Side-chain replacements in a nanobody against UPF0102 protein HP555_13930

The target is the bacterial UPF0102 protein HP555_13930: MKRVLTTVDIGRQGEQLAITFLKRQGYRIVARNYRKSFGEVDIIAQQKNTLVFVEVKTRQSTRFGTPFEAVDCRKQRQLSRIAQDYLQSHDSADVSARFDVIAVRLDRDGGLVGIDHLQNAFECIE

The starting nanobody, numbered sequentially rather than by an antibody scheme: EVQLLESGGGEVQPGGSLRLSCAASGFTFSDAIMSWYRQAPGKQREWVSYILPDGSTNYAESVKGRFTISRDNAKNTLYLQMSSLRAEDTAVYYCAKLEIPGGPSRYTKGYLVWGQGTLVTVKP

The two are predicted to dock like this:
Amino acid sequence: MKRVLTTVDIGRQGEQLAITFLKRQGYRIVARNYRKSFGEVDIIAQQKNTLVFVEVKTRQSTRFGTPFEAVDCRKQRQLSRIAQDYLQSHDSADVSARFDVIAVRLDRDGGLVGIDHLQNAFECIE
Amino acid sequence: EVQLLESGGGEVQPGGSLRLSCAASGFTFSDAIMSWYRQAPGKQREWVSYILPDGSTNYAESVKGRFTISRDNAKNTLYLQMSSLRAEDTAVYYCAKLEIPGGPSRYTKGYLVWGQGTLVTVKP
Repeated sequence: MKRVLTTVDIGRQGEQLAITFLKRQGYRIVARNYRKSFGEVDIIAQQKNTLVFVEVKTRQSTRFGTPFEAVDCRKQRQLSRIAQDYLQSHDSADVSARFDVIAVRLDRDGGLVGIDHLQNAFECIE
Repeated sequence: EVQLLESGGGEVQPGGSLRLSCAASGFTFSDAIMSWYRQAPGKQREWVSYILPDGSTNYAESVKGRFTISRDNAKNTLYLQMSSLRAEDTAVYYCAKLEIPGGPSRYTKGYLVWGQGTLVTVKP
């Protein structure tokens, strides 16, 4: 099964690690790779009465530091629209929404270097 | 307090086998992401393998097919079964745990906590 990691394999590994991280923190995983014609979100999770829409950023780099690059405006609009659609479709009138970023840091061989979590990375865009 | 104590290192001939153990305490072992790393003399520490709470594993390409990571949650012990050992496997082997700090911050930075290491020497 193991071979030289591709960009797709790295992304899948990063998502699995992010899901494990969220579960360890007490989140319930609602959906992964939730897709609509207007966009997609990597993970939808729930923390108490809050639905959390999570963007997973996976890096396979030796760079120092943890550049939590801002989610660009296009992605923010996309995630905001997905959140609105999800809440309408699932009758979640009294559930709040939040947008988080998880950065999974891997070394060149796929080894876990760290996982960082930024809650409320941006507010919903209309 | 997190404690990780590796054992099982020693000298072995090429092609031989060793099993490393890491006794863990101070945390809920069954919930932890556990890893093995190694550092050869004069080299940077490199990742060997990790195992997730659900039992899923991953390996560095250089050890795939030769090393097997496992965990025994009843004994709070992480294992690394090494076979077909080569000279380039000579290193200090470290057990590591991903620490997820608690607290009120909206920014959570996970980091690795390390054991003291156990030396594996594969004779030329």

All structures and outcomes here are computed rather than measured, with each replacement judged by how a structure prediction rates the interface.

1. Q: Binder K109, in CDR3, sits near another positive charge, target R105. How does K109->W compare with the starting design? A: It comes out behind in the prediction, and the nanobody can no longer be placed reliably. Removing a possible repulsion is not enough, perhaps because this spot suits a flexible, polar side chain better than a bulky ring.

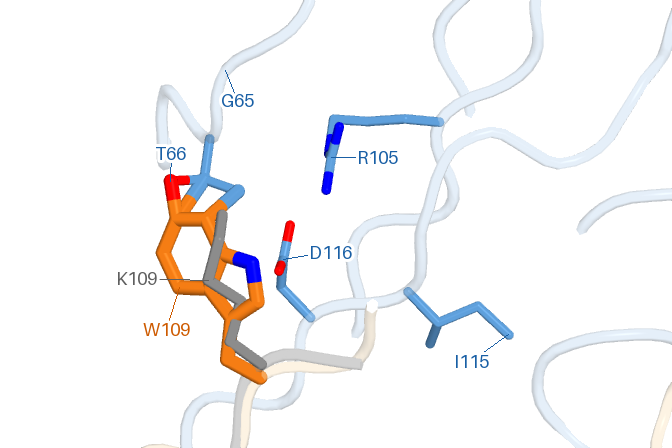
K109->W near target G65, T66, R105, I115 and D116, with the old side chain gray, the new one orange and target residues blue. Dashes in these pictures mark polar contacts in a single prediction; a bond that most other predictions lack is treated as absent in the text.

2. Q: Binder G110, in CDR3, forms a backbone-to-backbone hydrogen bond with target I115. What does G110->N do? A: The variant falls behind, with no dependable docking arrangement. Where the main chains approach so closely, there may be little room for a side chain.

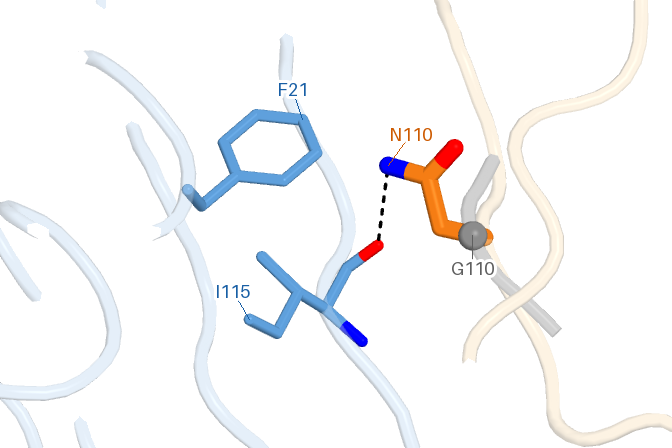
G110->N with target F21 and I115.

3. Q: The binder's L112, late in CDR3, only grazes the target's L112 and V113. How does L112->P fare? A: The prediction puts it behind and leaves its position on the target uncertain. Proline restricts the backbone and lacks an amide hydrogen, so it may distort the base of the loop.

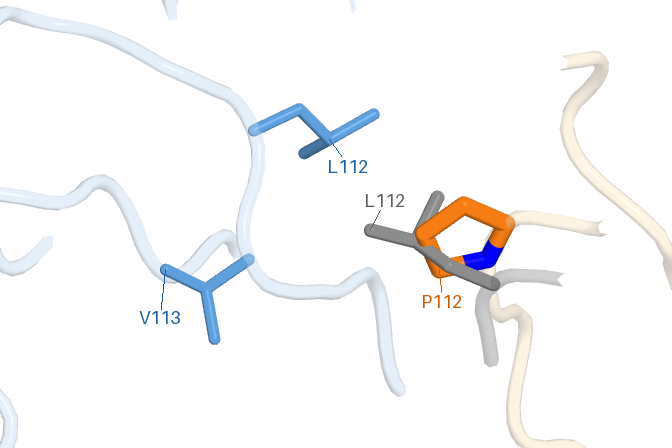
Binder L112->P beside target L112 and V113.

4. Q: Binder Y107, in CDR3, lies against target F68, D116 and L118. What follows from Y107->S? A: This variant comes out behind, and no trustworthy complex emerges. Serine keeps a hydroxyl but probably cannot cover the surface that the aromatic ring reaches.

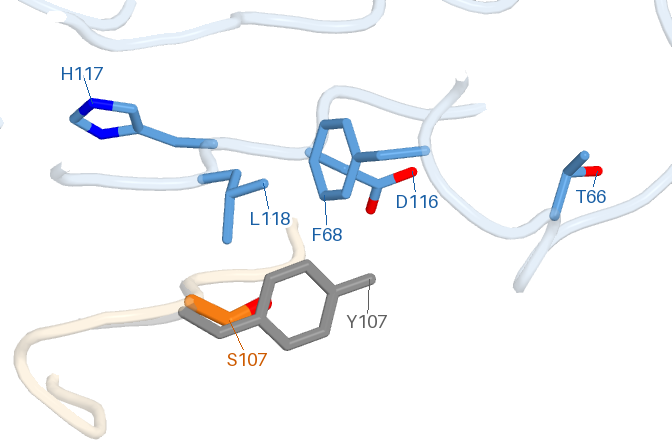
Y107->S among target T66, F68, D116, H117 and L118.

5. Q: Binder R106, in CDR3, rests on target L118 and pairs its backbone with target Q119, while its side chain hydrogen-bonds to the main chain of Q119 and N120. Where does R106->G land? A: It lands behind, so the starting design remains the running best. The docking becomes uncertain, plausibly because glycine both removes the side-chain bonds and loosens the loop.

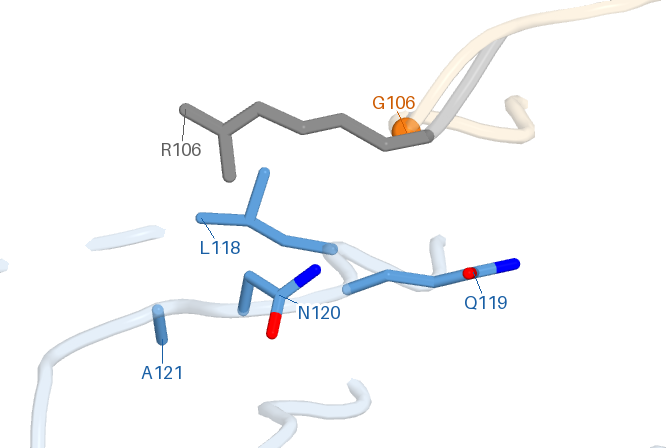
R106->G with target L118, Q119, N120 and A121.

6. Q: Binder L98, near the start of CDR3, contacts target I115. What is the effect of L98->F? A: It comes out far ahead in the prediction and becomes the running best. F98 reaches target F21, L112 and G114 as well as I115, and its backbone hydrogen-bonds to target R24. Elsewhere, binder S56 gains a hydrogen bond to target Q16, and binder T108 settles against target F21. The phenyl ring appears to fill a hydrophobic space between the target's helix and strand that leucine only partly occupies.

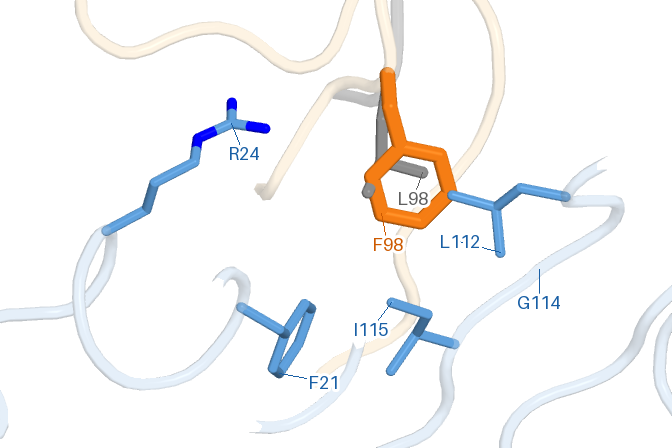
L98->F among target F21, R24, L112, G114 and I115.

7. Q: With F98 in place, binder R106 lies against target L118 and Q119 and keeps its hydrogen bonds to Q119 and N120. How does R106->G fare in this setting? A: It finishes behind the running best. This time the complex is still defined, but G106 retains only the backbone pairing with target Q119. The arginine side chain therefore seems to contribute something that main-chain pairing alone cannot supply.

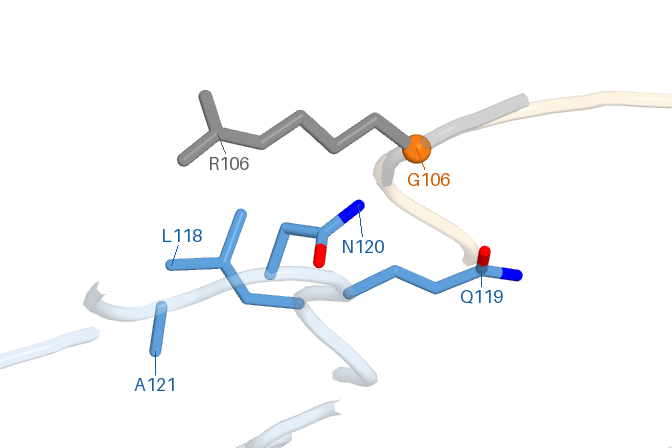
R106->G alongside target L118, Q119, N120 and A121.

8. Q: Binder F98 touches target F21, L112, G114 and I115, with a backbone hydrogen bond to target R24. What happens with F98->W? A: The variant drops far behind, and F98 stays. No reliable placement is found, which suggests that the larger indole does not fit the space that accepts a phenyl ring.

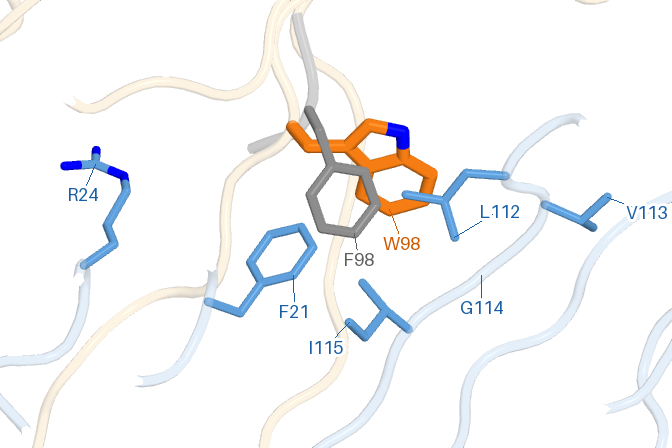
F98->W with target F21, R24, L112, V113, G114 and I115.

9. Q: Binder G110 still pairs its backbone with target I115. How does G110->S compare? A: It comes out behind in the prediction. S110 keeps the pairing and adds a side-chain hydrogen bond to the backbone of target I115, while binder I33 loses contact with target L112. Since asparagine also falls behind here, even a small side chain may disturb the close fit or backbone shape that glycine allows. An added hydrogen bond need not improve a design.

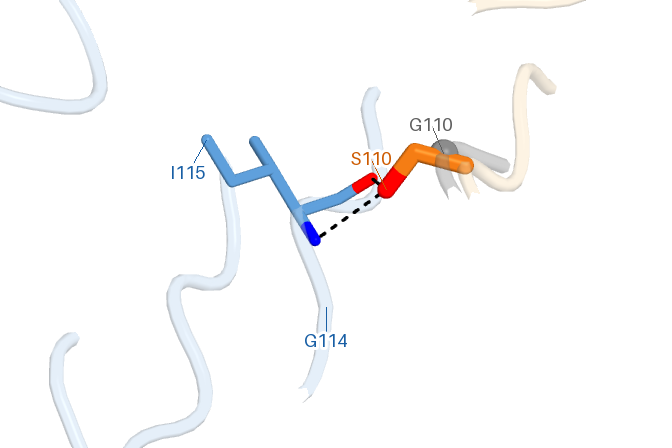
G110->S beside target G114 and I115.

10. Q: Binder A32, in CDR1, makes only glancing contact with target R24. What does A32->V bring? A: The prediction places it ahead, and V32 joins F98 in the running best. V32 has no consistent contact with the target, so contacts do not explain the gain. An effect on the shape of CDR1 is one possibility.

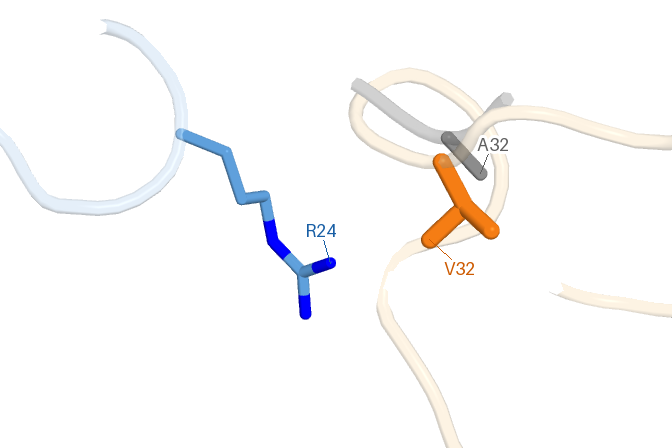
A32->V near target R24.

11. Q: In the running best, binder F98 nestles among target F21, L112, G114 and I115. How does F98->Y turn out? A: It ends up far behind, without a well-defined complex. Tyrosine adds only a hydroxyl, but that group may be crowded or buried without a hydrogen-bond partner. Together with leucine and tryptophan, this points to a site that is selective about size and probably polarity.

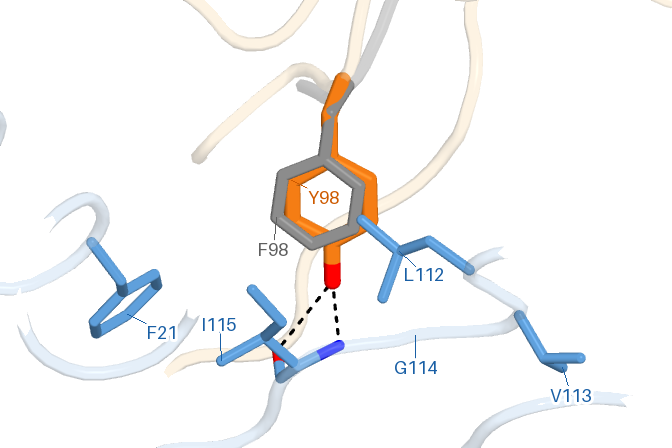
F98->Y among target F21, L112, V113, G114 and I115.

12. Q: Binder L52, in CDR2, leans on Q16 in the target's helix. What comes of L52->S? A: The variant trails far behind the running best, and its docking is uncertain. Although glutamine has a polar tip, its methylene groups offer a packing surface, which serine is probably too short and polar to cover.

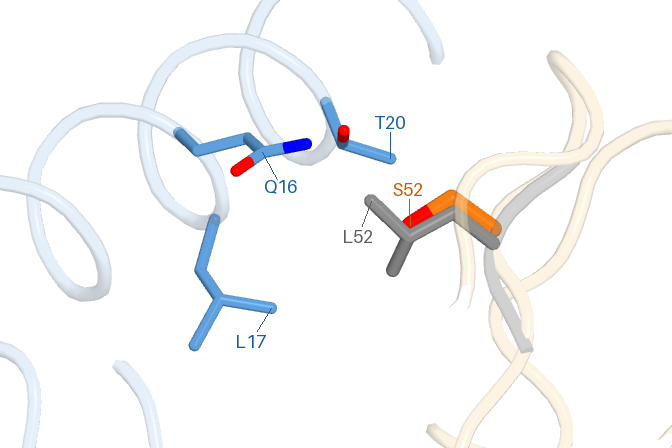
L52->S with target Q16, L17 and T20.

13. Q: Binder I100, in CDR3, fits against F21, R24 and Q25 on the target's helix. Where does I100->L stand? A: It comes out far behind in the prediction. L100 still touches target F21 and Q25 but loses R24. The side chains are isomers, so shape is the likely cause: isoleucine branches closer to the backbone and may follow this surface more closely.

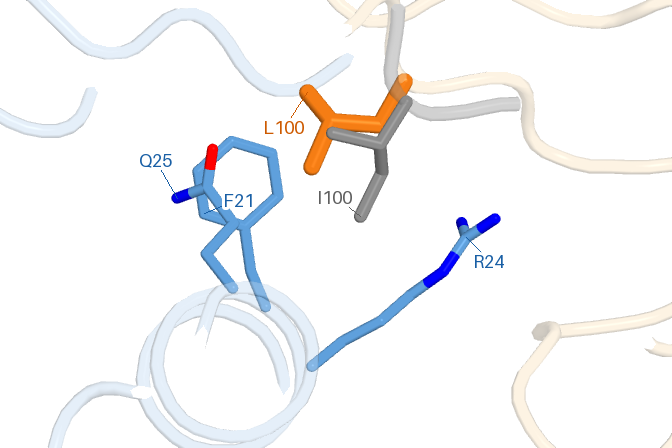
I100->L beside target F21, R24 and Q25.

14. Q: Binder P53, in CDR2, sits against target T20. What does P53->L do? A: The replacement puts the design far behind. L53 contacts target R24 instead of T20, and the backbone of binder D31 gains a hydrogen bond to that arginine. These contacts apparently cannot make up for proline's compact fit on T20 or its restraint of the loop.

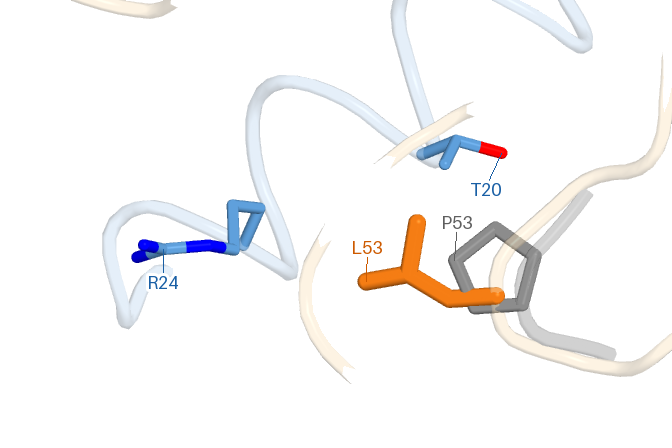
P53->L with target T20 and R24.

15. Q: The binder's L112 still only brushes the target's L112 and V113. How does L112->W fare? A: It comes out ahead and is carried into the running best. W112 lies against target L112 and hydrogen-bonds to its backbone. Binder K109 also gains a salt bridge with target D116, while binder I33 loses contact with target L112. The indole probably helps by offering both a broad face and an NH donor, without proline's backbone restriction.

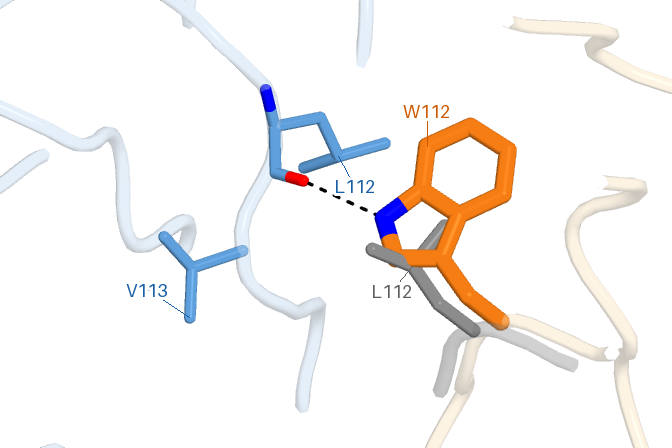
Binder L112->W beside target L112 and V113.

16. Q: Binder P53 continues to rest on target T20. What is the result of P53->H? A: The prediction leaves it far behind, and proline is retained. The nanobody has no dependable placement. As with leucine, a larger side chain on a less constrained backbone seems poorly suited to this part of the helix.

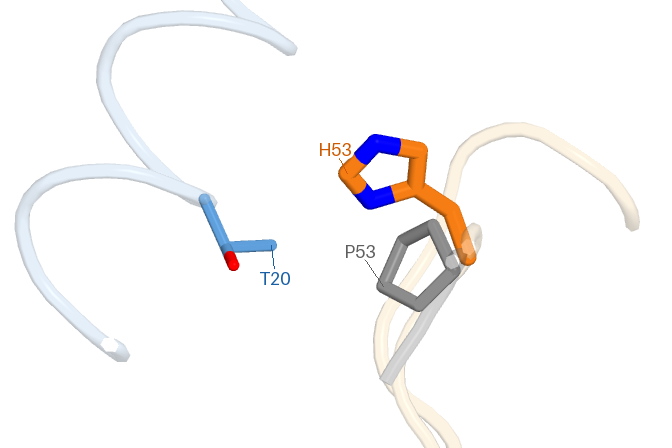
P53->H near target T20.

The best design overall carries A32->V, L98->F and L112->W, and comes out far ahead of the start with a confidently predicted interface: EVQLLESGGGEVQPGGSLRLSCAASGFTFSDVIMSWYRQAPGKQREWVSYILPDGSTNYAESVKGRFTISRDNAKNTLYLQMSSLRAEDTAVYYCAKFEIPGGPSRYTKGYWVWGQGTLVTVKP

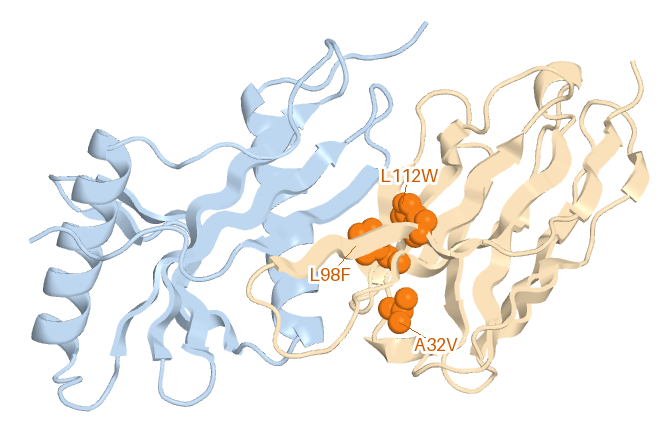
The whole final complex, with the target pale blue, the binder pale orange and the side chains from A32->V, L98->F and L112->W as orange spheres.

Against this target, the predictions favor a binder that fills the hydrophobic space around target F21, L112, G114 and I115. Phenylalanine at binder position 98 does this best among the residues tried, with leucine, tyrosine and tryptophan all far behind it. Tryptophan at binder position 112 adds packing and a hydrogen bond nearby. Valine is preferred to alanine at position 32, though it makes no steady contact.

Along target I115 to N120, the predictions favor backbone pairing through binder G110, T108 and R106. Glycine is preferred at 110, and arginine at 106, where its side chain bonds to the target's main chain. Binder Y107 and K109 are also worth keeping, and both engage target D116 in the final model.

On the target's helix, the favored binder side chains are nonpolar and specific in shape: L52 against Q16, P53 against T20, and I100 against F21, R24 and Q25. Binder Y37, W47 and Y50 also contact the target, but no variant tests them. The predictions argue against trimming binder positions 52, 106 or 107, enlarging 53 or 110, and placing tryptophan at 109 or proline at 112. They also warn against assuming that a similar residue will serve, as tyrosine at 98 and leucine at 100 show.